Mutating a minibinder against a DUF2913 family protein

The target is a DUF2913 family protein from Enterobacter bugandensis.

Target sequence: MRPRSTCACPPGWHSPTPWAENLFLTRWLAIAQKQKRFPRCVAPDIALLLERGRSLGPAAGLRQKFDYLWRSCSGDIAAQSDLFRMTYATEVLKNDVWGSRVVSAKAWATGEVPDFVQENGFWVEKEALNTAFTVEGTLQSPVPFRVKGDIASFIRMMANYGVQASVTDSTSQYHTVMLKPGTGDR

Starting binder: QKKKIIKKRKERIEFYIELFFALKEYSSNKKDIEKPKMKEEKMKKLINDGNDKFIRFFLFLLFRLFL

Predicted structure:
Amino acid sequence: MRPRSTCACPPGWHSPTPWAENLFLTRWLAIAQKQKRFPRCVAPDIALLLERGRSLGPAAGLRQKFDYLWRSCSGDIAAQSDLFRMTYATEVLKNDVWGSRVVSAKAWATGEVPDFVQENGFWVEKEALNTAFTVEGTLQSPVPFRVKGDIASFIRMMANYGVQASVTDSTSQYHTVMLKPGTGDR
Amino acid sequence: QKKKIIKKRKERIEFYIELFFALKEYSSNKKDIEKPKMKEEKMKKLINDGNDKFIRFFLFLLFRLFL
């Protein structure tokens, strides 16, 4: 039972169970797929969601993920979660000719620098990124980024969007920059 | 080439908006439906206006949440 909005539900209203919601979603997706209701470029999204909903049931967390997307996309950036603000800062960097990579744990452990065409680049290990944030997008533990090039601009961009970042280590090839939880719950 | 990428991004985002709205309608009391429709219209306007930062963030968030 997960109330969503303004607590506008009347007394006696019963939200669908997680199992019922998951069934609704997988059925909606299956019908959309069969009818080719959406453009071809959407087909992989539909297939992924169907696979997740059918294999994991409510444990796929589809409702929670959609609620997070909705809240993140409909509010002011300053009031958004740590995940939103970090993501936005990284997208601004990418738009300003920075390379970016999400790498495997194996690649991360080797210390290999990705083959960036750009002079500036950053990369992060996939699981470290996936586990650093709560479902609500709050940064609950520091996440290490590796940065090649202009680290001052990287740290400044994070700070512009309220993400605390500091250099914790440097090699001849890159800097390790820790993105840390901020003060409060933002 | 850029036009095709932007068009595909918009199509993907519109799909996720329609799916989310379908879920809200399924889960909601009838009185609550109008509020989600207003938000859906606002998001569709942002997409149609070509707000590149919003589109890029939305797609990155989908990647982070579903991949």

All structures and changes in binding described here are computed predictions, not measurements.

Step 1. Does F20P undermine what the starting binder, our first baseline, already does well?

Prediction: Yes, severely, and the baseline stays. In the binder's first helix, F20 rests against target F66 and W70. With proline, the binder cannot be placed reliably, probably because proline both removes the aromatic surface and disrupts the helix.

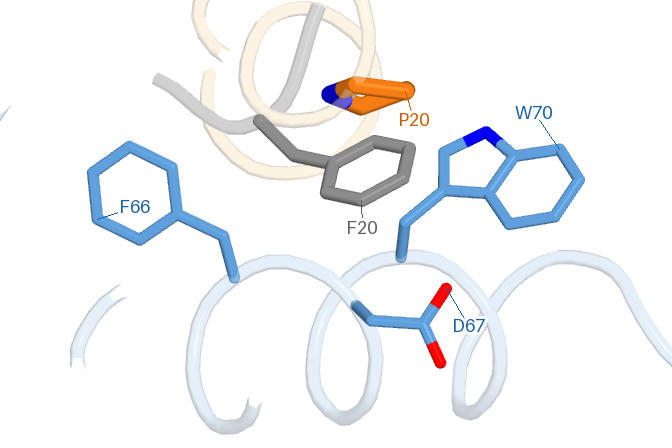
F20P near target F66, D67 and W70, with the old side chain gray, the new one orange and target residues blue. Throughout, dashed lines are the polar contacts of just the one model drawn; the text goes by what most predictions agree on, which may be fewer bonds.

Step 2. Does F15W/L19F/S27R hurt predicted binding?

Prediction: Yes, badly, so it is dropped. Binder F15 fills a hydrophobic patch including target W28, F38, V42 and I46. Binder L19 meets target L25, W28 and F66, while binder S27 hydrogen-bonds to target R63. No dependable complex emerges for the variant. Crowding by larger rings or repulsion between arginines could be responsible.

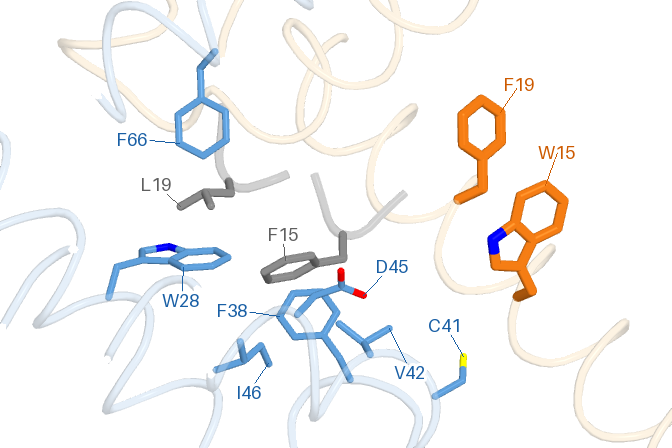
F15W and L19F, overlaid on the earlier pose, near target W28, F38, V42 and F66.

Step 3. Which is expected to bind more tightly, the L67F variant or the baseline?

Prediction: The variant, which becomes the baseline. At the binder's C-terminus, L67 only grazes target L48, whereas phenylalanine settles against it. The larger ring likely covers hydrophobic surface that leucine hardly reaches.

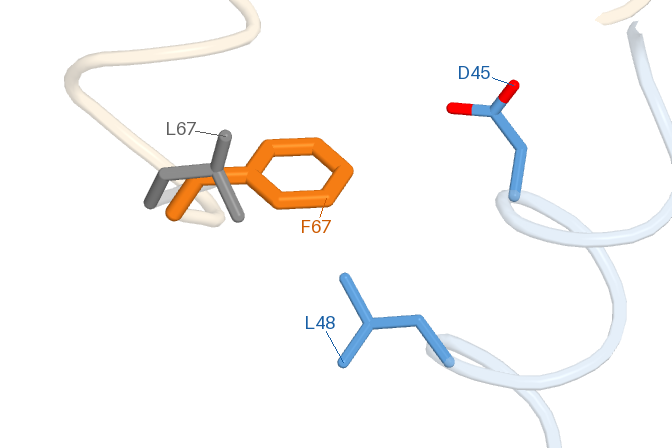
L67F beside target D45 and L48.

Step 4. How does predicted affinity change with S27L?

Prediction: It falls, and serine stays. In the current baseline, S27 on the first helix touches target P16. Leucine keeps that contact and adds target E21, while binder K53 loses target Y88. These contacts do not clearly explain the decline.

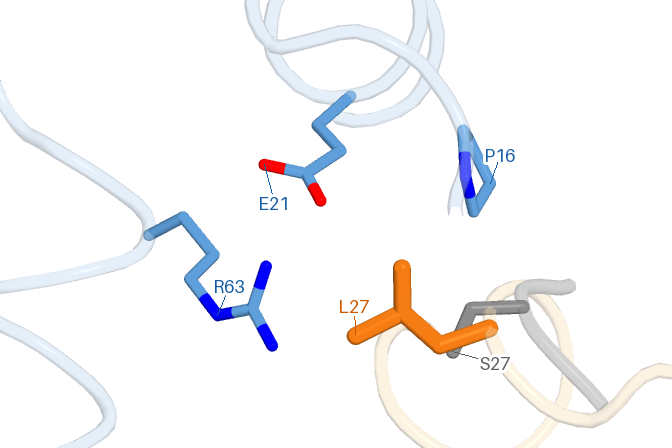
S27L near target P16, E21 and R63, with the old binder overlaid on the new pose.

Step 5. What is the call on F20M/F57L: keep, cut or indifferent?

Prediction: Keep; modelled binding improves, and both mutations join the baseline. Binder M20 retains target F66 and W70 and exchanges D67 for L69, plausibly a better partner for a flexible, nonpolar side chain. In the third helix, binder L57 keeps target F84 and trades S72 and C73 for T87 and Y88. Binder L61 also gains target F84. Neither mutation can be credited alone.

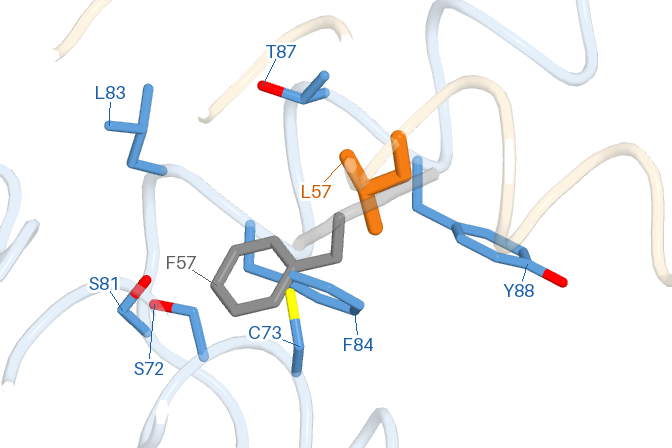
F57L among target S72, C73, F84, T87 and Y88.

Step 6. Say F15I/K53I/F67Y goes into the binder. Gain, loss or no real change?

Prediction: A large loss, leaving the baseline as it is. Before the change, binder F15 occupies its hydrophobic patch, K53 touches target Y88 and V92, and binder F67 covers target L48. Afterward there is no trustworthy pose. Isoleucine may underfill the patch, though the other mutations could also contribute.

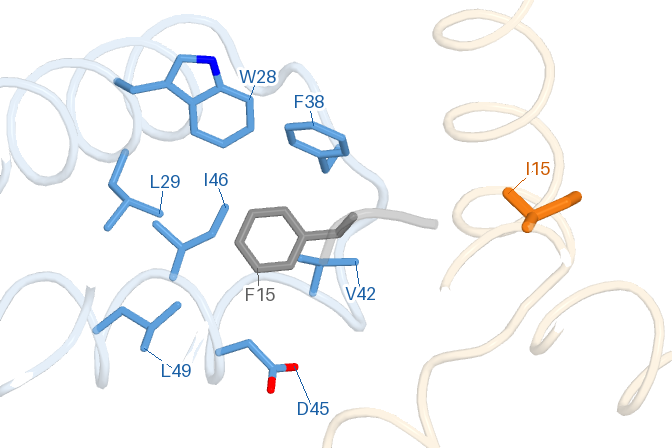
F15I, overlaid on the earlier pose, among target W28, F38, V42, I46 and L49.

Step 7. Does F58Y undermine what the baseline does well?

Prediction: Yes, greatly, so phenylalanine stays. Binder F58, in the third helix, lies against target L69 and C73. Tyrosine keeps only C73, and binder L61 also loses target L69. New contacts elsewhere with target W70 and N95 do not compensate. The added hydroxyl may be poorly accommodated in this nonpolar spot.

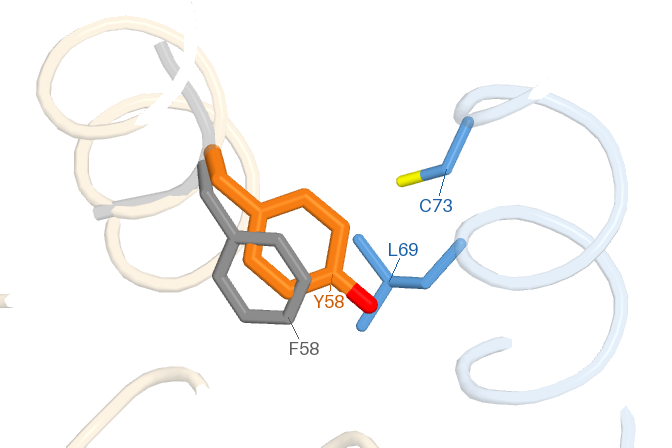
F58Y beside target L69 and C73.

Step 8. Does Y16W/Y26H hurt predicted binding?

Prediction: No, it is essentially unchanged, and the baseline stands. Like the tyrosine it replaces, binder W16 hydrogen-bonds to target D45 and touches target L49 and F66. Binder H26 keeps target F24 but gives up P16, A20 and E21. Both first-helix positions seem to tolerate another ring, although opposing effects could be cancelling.

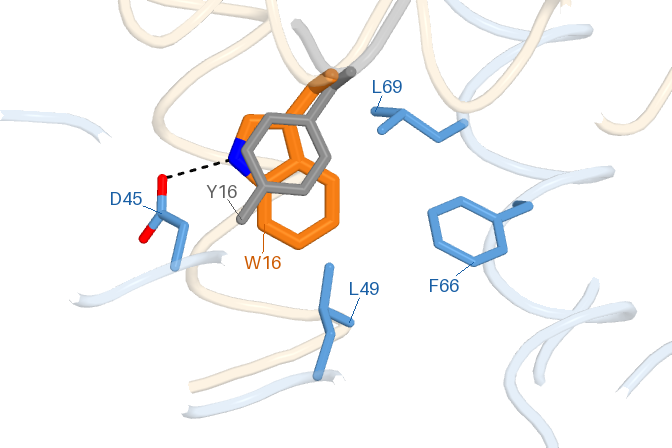
Y16W near target D45, L49, F66 and L69.

Step 9. Compare S27I/K39Q/E40Y with the baseline: which is predicted to bind more tightly?

Prediction: The variant, and all three mutations carry forward. Binder I27 leans on target R63, which serine only brushes in the baseline. In the second helix, Q39 preserves lysine's contacts with target W70 and S74 and adds a hydrogen bond to W70. Binder position 40 scarcely reaches the target either way. The added packing and hydrogen bond may outweigh a lost salt bridge between binder K24 and target D67, but no mutation is isolated.

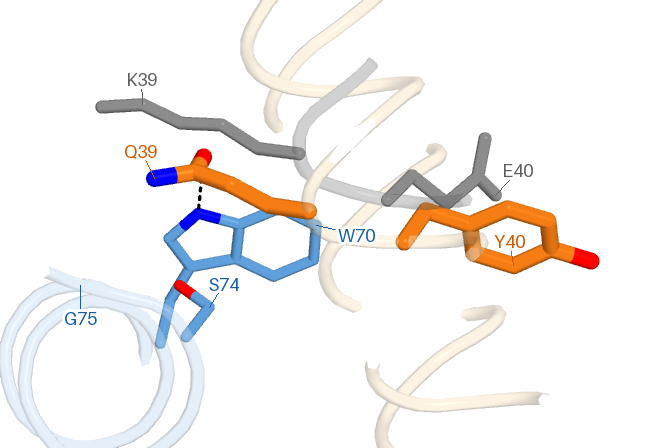
K39Q and E40Y near target W70, S74 and G75.

Step 10. What happens to predicted affinity with D52F/L65I?

Prediction: It holds steady, and neither mutation is adopted. In the binder's third helix, position 52 makes no lasting target contact with either side chain. Binder I65 keeps leucine's packing against target K65, Y68 and L69 but loses a backbone hydrogen bond to target K65. Preserving the hydrophobic contact may be enough here.

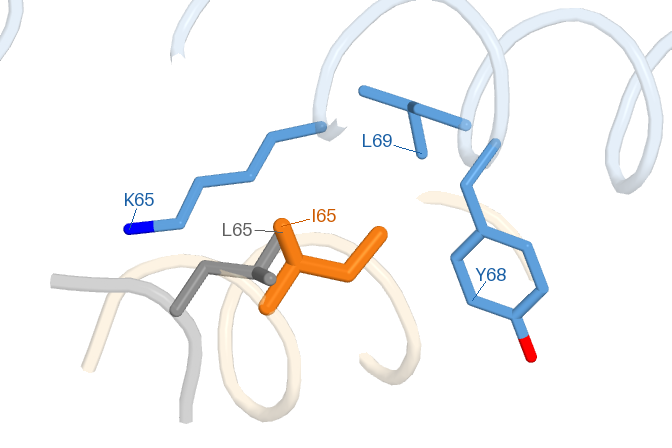
L65I against target K65, Y68 and L69.

Step 11. Keep, cut or indifferent on I17W/P36W/Q39N?

Prediction: Cut; computed binding worsens. Both new tryptophans press against target W70, which their predecessors hardly reach. However, the shorter binder N39 loses glutamine's hydrogen bond and packing, and binder M43 also loses target W70. Extra bulk around that ring seems a poor substitute for the existing fit.

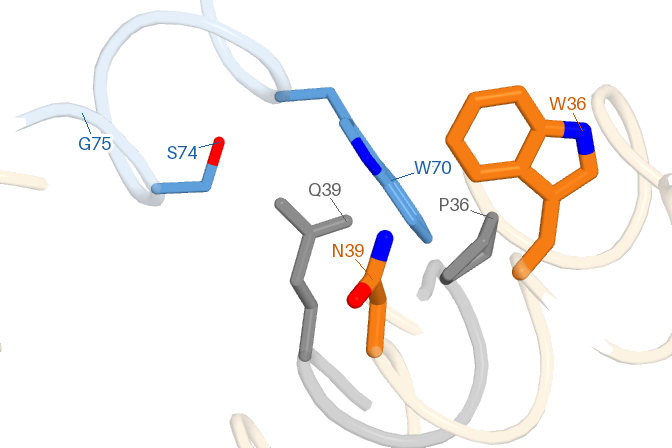
Q39N and P36W near target W70, S74 and G75.

Step 12. Suppose the binder carries R12V/L62V. Gain, loss or no real change?

Prediction: No real change, so the baseline remains. Binder R12, in the first helix, forms a salt bridge with target D45, while valine merely skims target C41, V42 and D45. In the third helix, V62 contacts target L69 more fully than leucine does. Either the salt bridge contributes little or new packing offsets its loss.

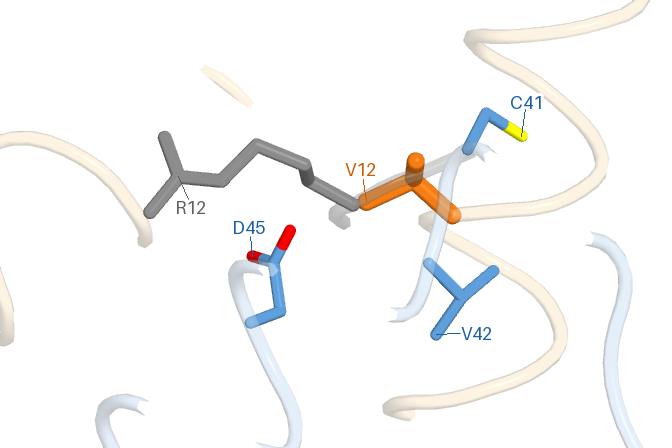
R12V near target C41, V42 and D45.

Step 13. Does M20E/F54M undermine the baseline's strengths?

Prediction: Yes, by a wide margin, and it is discarded. Binder E20 still touches target F66 and W70, but loses L69 and brings a negative charge close to target D67. Binder M54 gives up phenylalanine's contact with target C73, and the salt bridge from binder E18 to target R37 disappears. Repulsion and lost packing are both plausible causes.

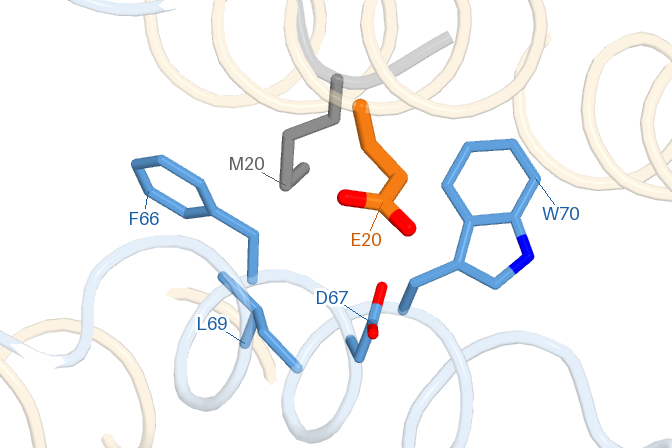
M20E among target F66, D67, L69 and W70.

Step 14. Does R12Y/L23W/F66D hurt modelled binding?

Prediction: Yes, sharply, and the baseline holds. Binder Y12 trades the salt bridge for contact with target C41 and V42. Binder W23 keeps target F24, L25 and R63 but loses target F66. The binder's own F66 packs against target L49, K65 and F66, whereas aspartate makes no stable contact. The whole pose shifts. Losing that aromatic anchor is a likely factor, though crowding at binder position 23 may matter too.

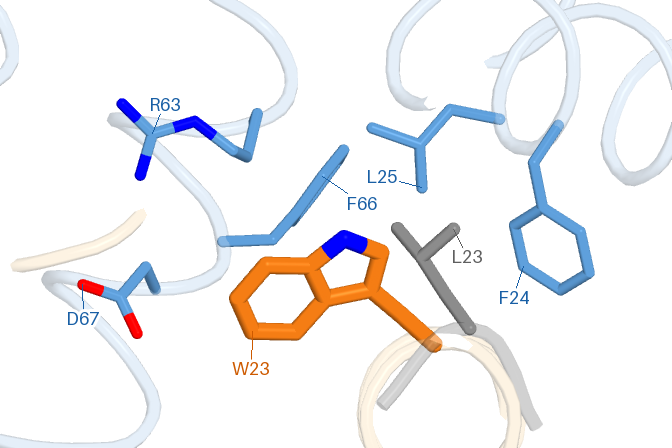
L23W near target F24, L25, R63 and F66.

Step 15. Which has the tighter predicted binding, R12E/F21W/F58W or the baseline?

Prediction: The baseline, which is retained. Binder E12 faces target D45 with a like charge in place of a salt bridge. Binder W21 largely loses phenylalanine's contact with target W70, while binder W58 keeps target L69 and C73. Since the variant containing R12V holds steady, repulsion may cost more than simply removing the bridge, but the tryptophans could share the blame.

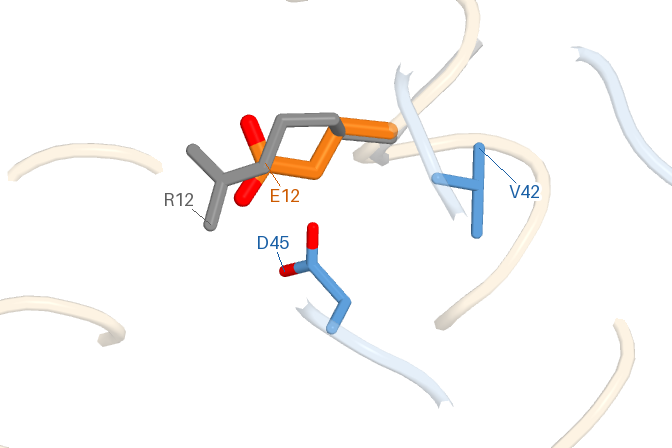
R12E near target V42 and D45, with the old binder overlaid on the new pose.

The best design is the baseline from step 9, carrying F20M/S27I/K39Q/E40Y/F57L/L67F. It is predicted to bind far better than the starting binder, with a confidently modelled interface.

Final binder: QKKKIIKKRKERIEFYIELMFALKEYISNKKDIEKPKMQYEKMKKLINDGNDKFIRLFLFLLFRLFF

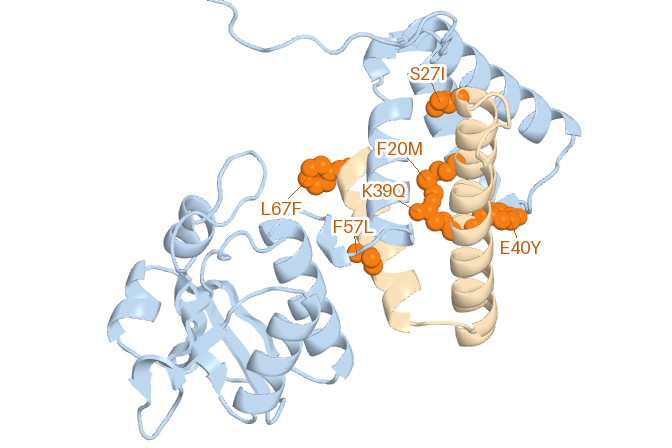
The final complex, with the target pale blue, the binder pale orange and mutated side chains as orange spheres.

For this target, the predictions favor a broad hydrophobic face with well-fitted side chains. On the binder's first helix, F15, L19 and L23 cover the target surface lined by F24, L25, W28, F38 and I46. Binder position 16 suits an aromatic that can hydrogen-bond to target D45, and position 20 suits a nonpolar residue such as methionine. On the third helix, binder F54, L57, F58, L61, L65 and F66 cover target L49, K65, F66, L69 and C73.

Around that core, the favored design has isoleucine at binder position 27, glutamine at 39 for target W70, and salt bridges to target R37 and D45. Phenylalanine at binder position 67 is the only gain shown in isolation, although its contact with target L48 is not evident in the final model.

The predictions disfavor proline at binder position 20, leucine at 27 and tyrosine at 58. With less certainty, because the mutations come in groups, they also argue against resizing binder F15, shortening Q39, replacing binder F66 with a charged residue, and placing acidic side chains near target D45 or D67.